This site on a DUF6573 family protein from Colwelliaceae poses a problem of mixed chemistry. Aromatic and aliphatic side chains lie exposed on its helices and strands, interspersed with acidic and polar groups. A binder has to cover the greasy parts without stranding the polar ones away from water.

The target sequence: MDSELIDVSETAADVGYGFNTIGAPVFLTQKLWNLCVHWEQKNTDEQGFQEQNARLWDVLFICGTSLELNLQSFFNSMSHQYSILVIPRDGTSTAPVRAQLEASGNSEQGTLEIDLIDLVPNESEAW

The starting design, a 77-residue minibinder: MLEKFKKEAFEIYNQNKSDPVEALKLIHERAKKEKVSAKTYQIAIYYLFEEKEIMMPAEFKKIIKQAKKDLKEEEAQ

Structure prediction before any mutation:
Amino acid sequence: MDSELIDVSETAADVGYGFNTIGAPVFLTQKLWNLCVHWEQKNTDEQGFQEQNARLWDVLFICGTSLELNLQSFFNSMSHQYSILVIPRDGTSTAPVRAQLEASGNSEQGTLEIDLIDLVPNESEAW
Amino acid sequence: MLEKFKKEAFEIYNQNKSDPVEALKLIHERAKKEKVSAKTYQIAIYYLFEEKEIMMPAEFKKIIKQAKKDLKEEEAQ
């Protein structure tokens, strides 16, 4: 009842690769969904234009691709940490921050769950 | 051929920084010319975004999805 996970398996399948190799249903925690994915017109009014489906796709594209590159590490620990740049849905942010994310395998349920670990300032460098 | 294509994608992106959407379209066309697999394409794009630390705009999603579809169809022939 208190586990408000959002099933994103269809979009994960579209991303493919690491998600297909693992083959488990994919869920996001409510915390990750609320801050990094969910987006309504009122959020655009406060923080500028974003699209919910593009935000979801970015979360999953980076996860699935980086999982494919780090499968051995994932299977050793059942954990995969990665990050994305995102404008969080917090009512005030207008520039991207770095969201530190974790995809965890749940061997009891046979699922993959992605959670938001932290939001940190974006550290950019000139190249 | 991932390393070769990755470097080419970086070069194309850097040469077209003022129009990142055009850069991505050009990267797609190069992948088709060199018969790069959809998997190699996706991994190269991942490294490009990781290295450049850019947030993916919605326009990029459409281009990337179309590129993967096109490259998969060529693989099936």
């Amino acid at each position: 009842m208190d586990s408000e996970l959002i099933d994103v398996s269809e979009t994960a399948a579209d991303v493919g690769y690491g998600f297909n190799t693992i083959g488990a249903p994919v869920f996001l925690t409510q915390k990750l969904w609320n801050l990094c994915v969910h987006w309504e017109q009122k959020n655009t009014d406060e923080q500028g234009f974003q699209e919910q489906n593009a935000r979801l796709w970015d979360v999953l594209f980076i996860c699935g691709t980086s999982l494919e590159l780090n499968l051995q590490s994932f299977f050793n620990s059942m954990s995969h940490q990665y990050s994305i740049l995102v404008i969080p849905r917090d009512g005030t942010s207008t520039a991207p921050v770095r969201a530190q994310l974790e995809a965890s395998g749940n061997s009891e349920q046979g699922t993959l769950e992605i959670d938001l670990i932290d939001l940190v300032p974006n550290e950019s460098e000139a190249w | 051929m991932l390393e070769k294509f990755k470097k080419e994608a970086f070069e194309i992106y850097n040469q077209n920084k003022s129009d990142p959407v055009e850069a991505l379209k050009l990267i797609h066309e190069r992948a088709k010319k060199e018969k790069v697999s959809a998997k190699t394409y996706q991994i190269a794009i991942y490294y490009l975004f990781e290295e450049k630390e850019i947030m993916m705009p919605a326009e990029f999603k459409k281009i990337i999805k179309q590129a993967k579809k096109d490259l998969k169809e060529e693989e099936a022939q």

Every structure and outcome here comes from a prediction of the interface, not from a lab measurement. The binder's helix 3 lies against target Y17 and the stretch from F61 to L69. The following loop reaches the target's strands at L85 and R98, and helix 4 covers target W57. Mutations are always in the binder, and each variant is compared with its parent, the best design up to that point.

## M55L/K61M

Loop residue M55 rests on target L85, V86, I87 and P96, while K61 in helix 4 lies against target W57. With both mutated, the variant ranks better and becomes the parent. L55 keeps only L85 and I87, but M61 adds target A54 to its W57 contact. An uncharged chain plausibly suits that nonpolar patch, though neither mutation is tested alone.

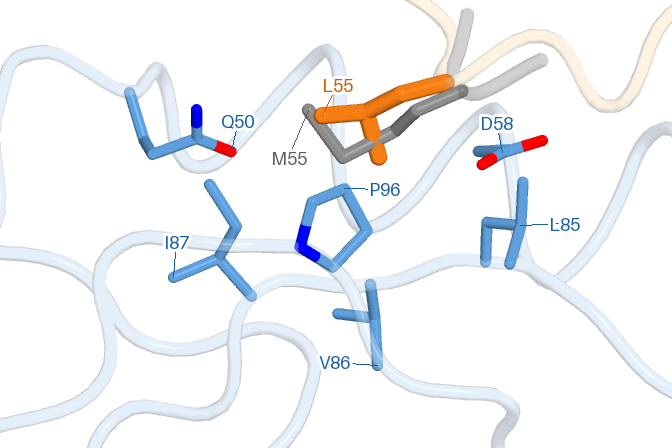
M55L, with the old side chain gray, the new one orange, and target residues including L85, V86, I87 and P96 blue. In every panel, a dashed line is a polar contact in that particular model; the discussion ignores those that don't recur across predictions.

## K39L/I45P

In helix 3, K39 touches target Y17, hydrogen-bonds to it through the backbone and forms a salt bridge with target E68. I45 contacts target F61. This pair ranks far worse, and the binder cannot be placed reliably. Leucine cannot form the salt bridge and proline tends to break helices, so either could be responsible.

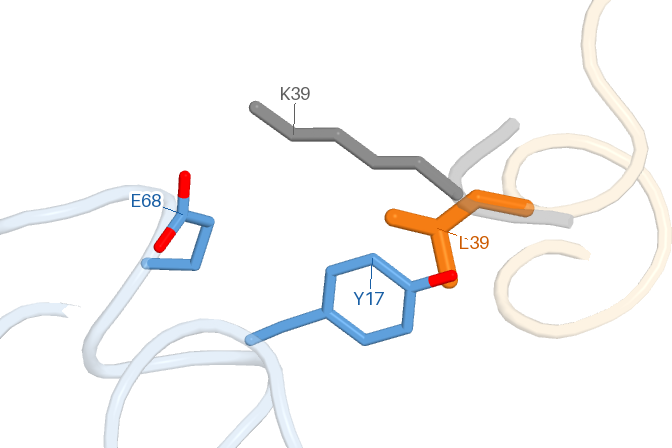
K39L laid onto the parent's pose, beside target Y17 and E68.

## I64L

I64 in helix 4 leans on target W57. Swapping it for its isomer gives a variant that ranks far worse. Yet L64 keeps W57 and reaches target F61, while binder F49 also gains F61 and binder K68 gains target Y17. These contacts do not explain the drop, though the branching of the side chain may matter here.

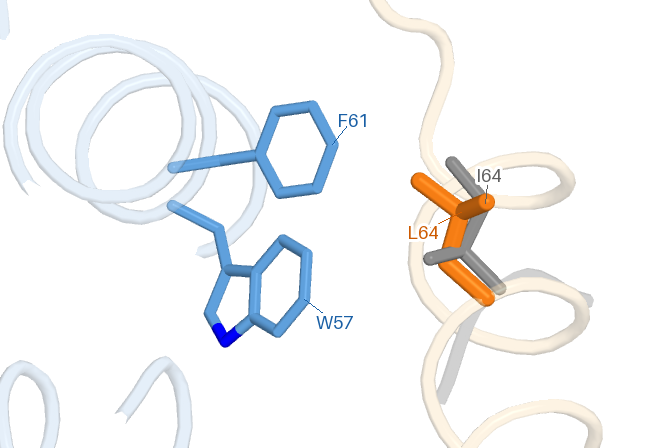
I64L with target W57 and F61.

## K39W/M56N

K39 pairs with target E68 and lies along Y17, and loop residue M56 spans target W57, D58 and F61. The double mutant ranks far worse, with no dependable pose to inspect. Bulk in place of charge at 39 could be the trouble, as could a short amide facing the aromatic rings at 56.

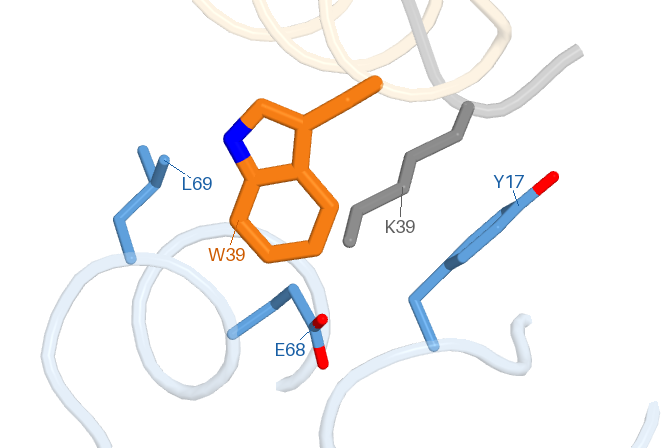
K39W superimposed on the parent's pose, near target Y17, E68 and L69.

## M56H/K68H

Here histidines replace M56, on target W57, D58 and F61, and K68, which hydrogen-bonds from helix 4 to the backbone of target D14 and V15. The result ranks far worse. H56 hydrogen-bonds to D58 but leaves both rings, and H68 trades its backbone bonds for contact with target Y17. Binder P20 and L55 now touch target W127, suggesting a shifted pose that fails to make up for those losses.

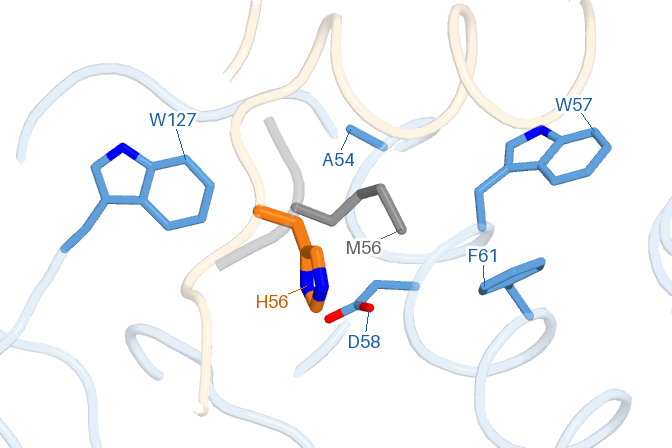
M56H among target A54, W57, D58, F61 and W127.

## L55Q/K65D

L55 sits on target L85 and I87. K65 in helix 4 lies on target W57 and forms a salt bridge with D14. Mutated together, they rank far worse, and the prediction settles on no convincing arrangement. Both changes look costly: one puts an amide on a greasy patch, and the other turns an attraction to D14 into likely repulsion.

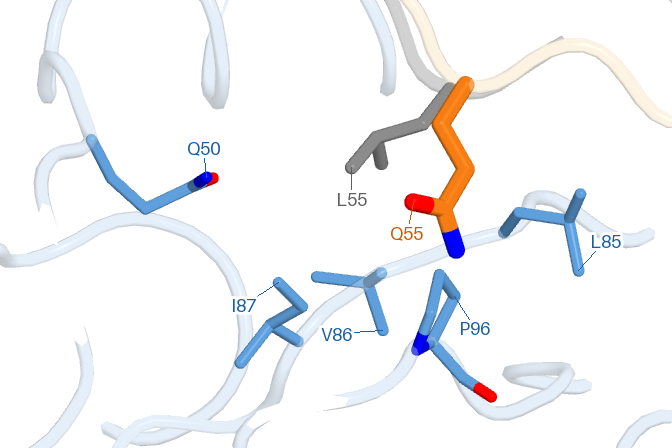
L55Q overlaid on the parent's pose, with target L85, V86, I87 and P96.

## Y47F/L55M

Y47 in helix 3 touches target L69, and L55, which here reverts to methionine, touches target L85 and I87. This variant ranks better, so it takes over as parent. F47 keeps L69, M55 regains target V86 and P96, and binder M56 adds a backbone hydrogen bond to target D58. Broader coverage by methionine may help, as may removing a hydroxyl near a leucine, but the effects cannot be separated.

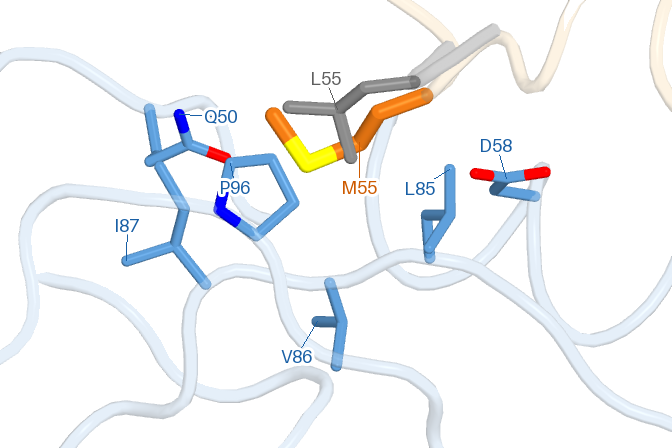
L55M against target L85, V86, I87 and P96.

## M56F/M61K

M56 covers target W57, D58 and F61, and M61 contacts target N53, A54 and W57. With phenylalanine at 56 and lysine back at 61, the design ranks far worse. F56 loses target F61 and the backbone bond to D58, while K61 keeps only W57. Binder F49 picks up F61, but the flexible methionines probably fit this surface more closely.

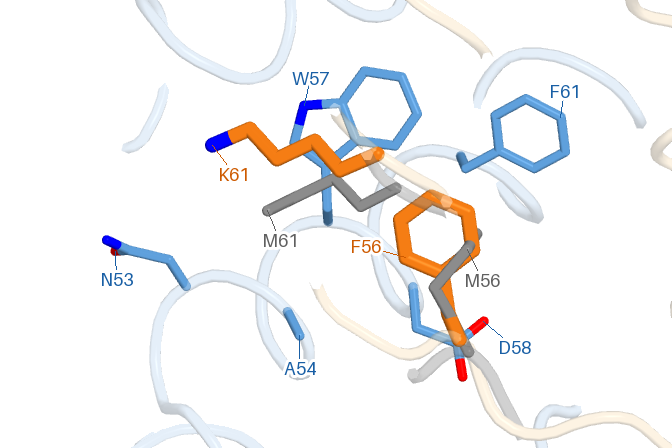
M56F and M61K around target N53, A54, W57, D58 and F61.

## K68L

K68 donates hydrogen bonds to the backbone of target D14 and V15. Leucine in its place ranks worse. It merely grazes target W57, and binder Q42 loses its bond to target V15 while binder K65 loses its salt bridge to target D14. The lysine's amino group appears to hold a small polar network together.

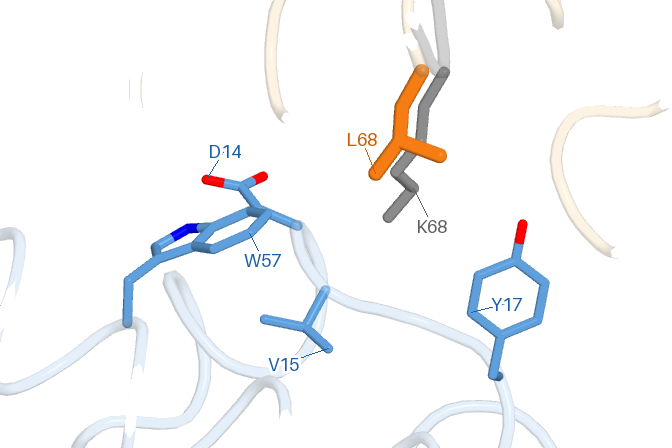
K68L with target D14, V15, Y17 and W57.

## Y46R

From helix 3, Y46 lies across target I62, T65, S66 and L69. The arginine variant ranks far worse. R46 keeps I62 and T65 and hydrogen-bonds to S66, but loses L69. A new hydrogen bond is apparently poor compensation for replacing a broad ring with a charge on this uncharged surface.

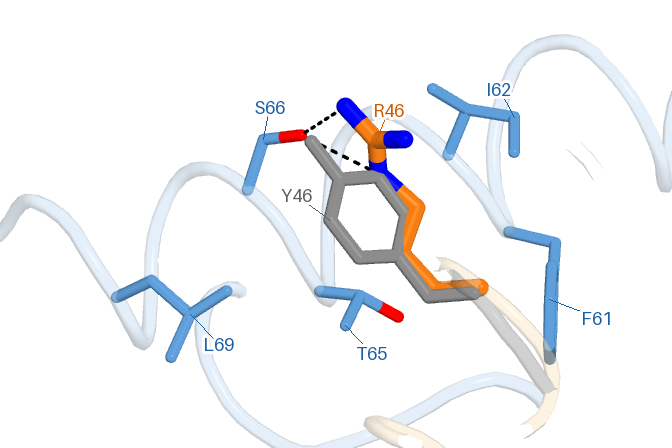
R46 replacing Y46 beside target I62, T65, S66 and L69.

## P57T

Loop residue P57 only brushes target A54. Changing it to threonine ranks better, and this becomes the new parent. T57 touches A54 just as lightly, and binder A58 actually loses contact with target E51, so the contacts offer no explanation. Removing proline's backbone constraint may let the loop settle more comfortably.

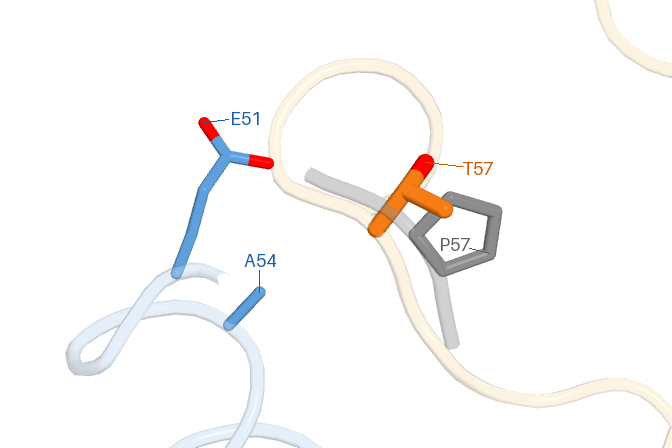
P57T near target E51 and A54.

## D19N

D19 sits in a loop and has no lasting contact with the target. The variant ranks about the same, and the parent is kept. N19 is equally uninvolved, so this charge probably matters little to the interface.

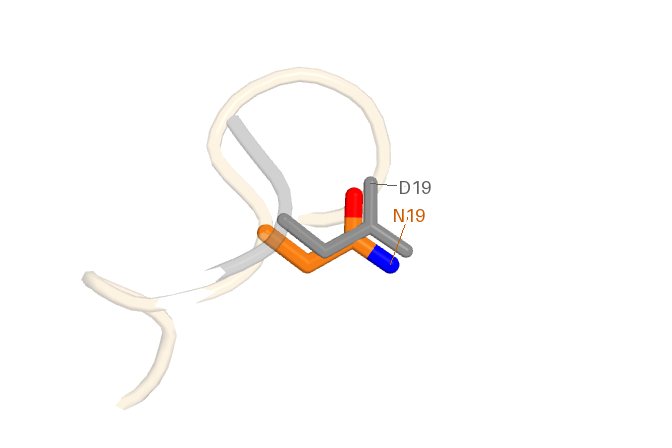
D19N, with no target residue close enough to be drawn.

## K39A/I54L

K39 engages target Y17 and E68, whereas loop residue I54 just skims target L85. Together the mutations rank worse. A39 retains the Y17 contact and backbone bond but loses E68, and L54 drifts off the target. Binder Q42 and K68 also lose bonds to target V15 and D14, respectively. The missing salt bridge is a likely cause, though I54L may contribute.

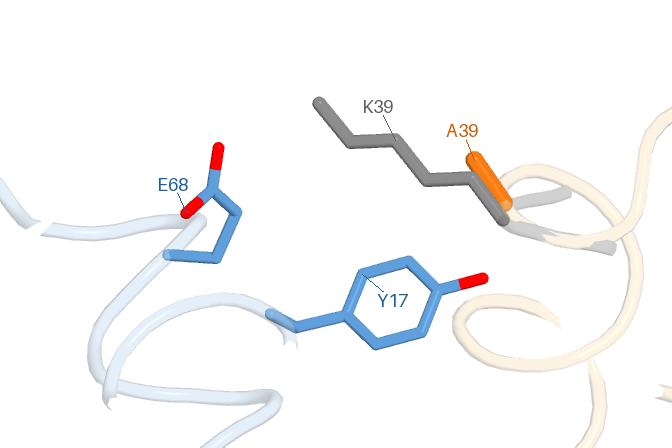
K39A beside target Y17 and E68.

## A58G/K72M

Both helix 4 residues are peripheral: A58 lightly touches target E51 and A54, and K72 grazes target Y17. The ranking is essentially unchanged, so neither mutation is carried forward. G58 makes a backbone hydrogen bond to E51 and M72 has no persistent contact, which suggests only minor trades at the rim.

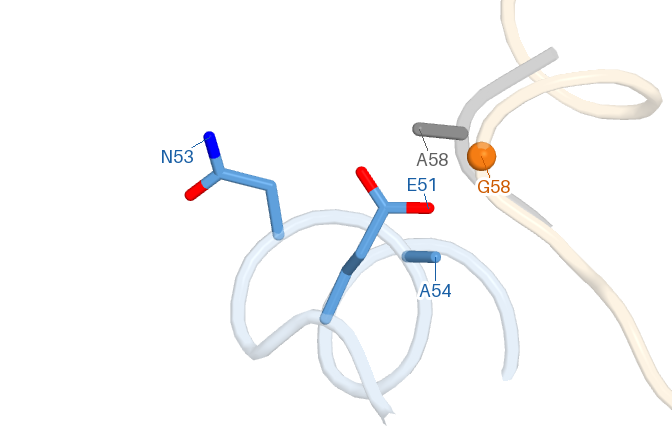
A58G with target E51, N53 and A54.

## A58Y

A58, on the fringe of target E51 and A54, now becomes a large aromatic. It ranks level with the parent, which stays. Y58 rests against E51, but covering an exposed acidic residue presumably gains little.

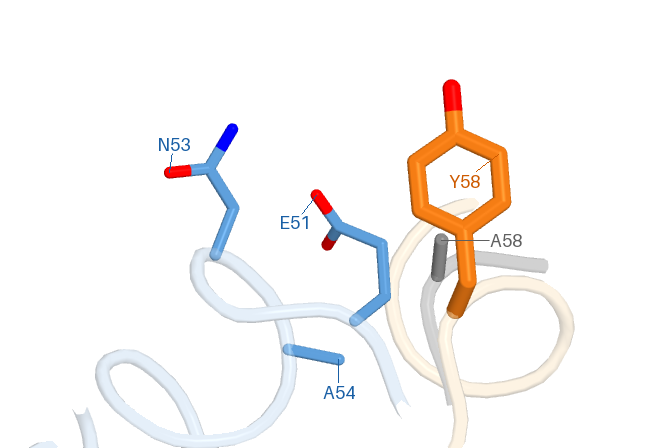
A58Y next to target E51, N53 and A54.

## Q42E/A58D

Q42 in helix 3 hydrogen-bonds to target T65 and the V15 backbone while touching Y17 and F61. A58 lies near target E51 and A54. Making both acidic ranks worse. E42 keeps the rings but loses its hydrogen bonds, as expected when a donor is removed. Binder D58 gains hydrogen bonds to target E51 and A54 but brings like charge close to E51. Either change could outweigh the gains, which include a salt bridge from binder E50 to target R98.

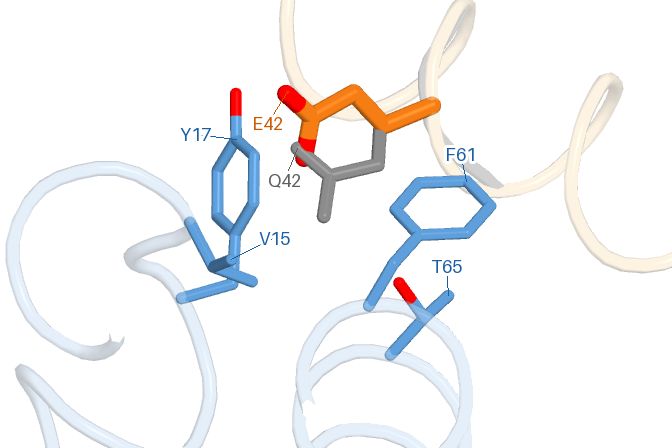
Q42E among target V15, Y17, F61 and T65.

## A38L/I45L

In helix 3, A38 is in marginal contact with target Y17, and I45 sits against target F61. The double leucine variant ranks far worse. L38 makes fuller contact with Y17, but L45 scarcely reaches F61. Looser packing on that central ring may be the cause, although crowding at 38 cannot be excluded.

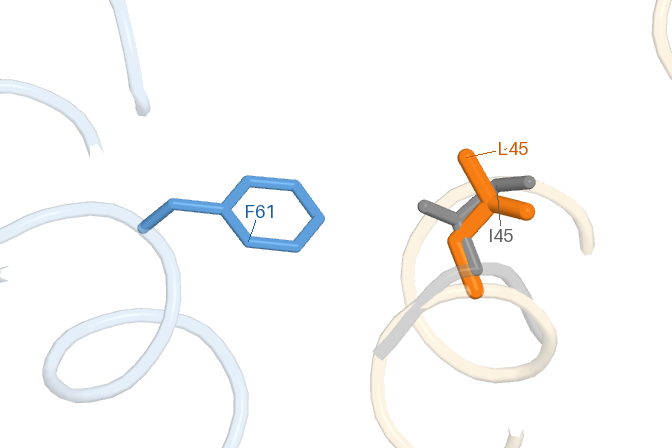
I45L facing target F61.

## E53R/M55I

Loop residue E53 touches target L85 and forms a salt bridge with R98, while M55 covers target L85, V86, I87 and P96. The pair ranks no differently and is not adopted. R53 sits near the like-charged R98 but hydrogen-bonds to target N122 and the E123 backbone, and I55 keeps L85 and P96. The salt bridge thus seems replaceable, perhaps because other polar partners are within reach.

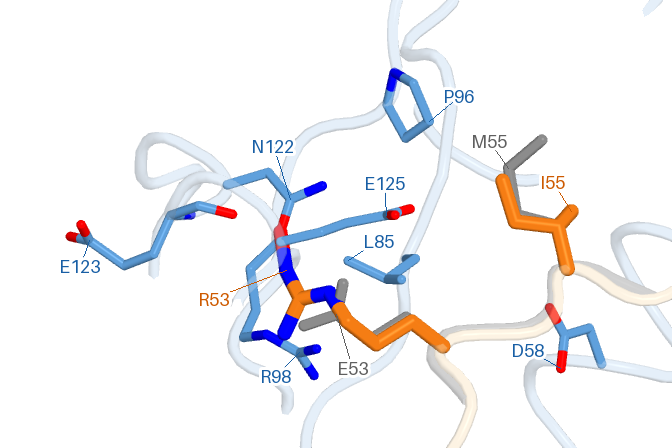
E53R and M55I with target L85, P96, R98, N122 and E123.

## E53Q/K68E

E53 pairs with target R98, and K68 bonds to the backbone of target D14 and V15. This combination ranks worse. Q53 turns to target N122 and S124, and the binder's E68 only brushes target F61. Binder K39 and Q42 also lose their hydrogen bonds to target Y17 and V15. Glutamate cannot donate to backbone carbonyls, and the resemblance to K68L points toward position 68, without clearing E53Q.

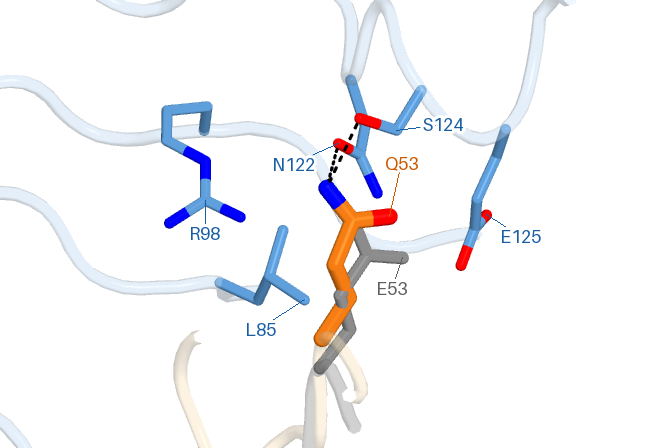
E53Q near target L85, R98, N122 and S124.

## What this target wants

The best design is the P57T variant, which carries Y47F/P57T/K61M relative to the start. It ranks far better than the starting design, and its interface is predicted with confidence.

Its sequence: MLEKFKKEAFEIYNQNKSDPVEALKLIHERAKKEKVSAKTYQIAIYFLFEEKEIMMTAEFMKIIKQAKKDLKEEEAQ

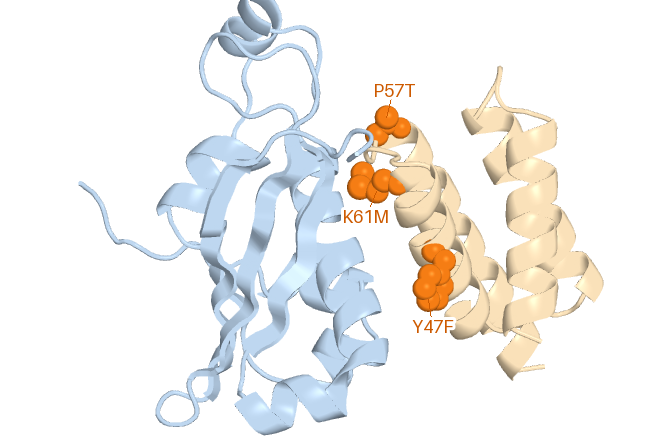
The final complex, with the target pale blue, the binder pale orange and the side chains that differ from the start as orange spheres.

The predictions favor closely fitted nonpolar side chains over target W57 and F61: binder I45, M56, M61 and I64. Along the same target helix, they favor tyrosine at binder 46, with I43 and F47 joining it on target L69. Binder 55 suits a hydrophobic residue on the patch around target L85, where methionine covers the most, though variants with leucine or isoleucine also hold up.

Around this core, the preferred designs keep binder K39 for target E68, K65 for target D14, and the donors Q42 and K68 for the target backbone around V15. Threonine is favored over proline at binder 57, while positions 19, 53, 58 and 72 appear more forgiving.

The clearest things to avoid, each shown by a single mutation, are arginine at 46, leucine at 64 and leucine at 68. Paired mutations also argue, less directly, against replacing M56 or I45 and against acids at 42, 65 or 68. In these predictions, extra contacts do not reliably offset a disturbed core or a lost polar anchor.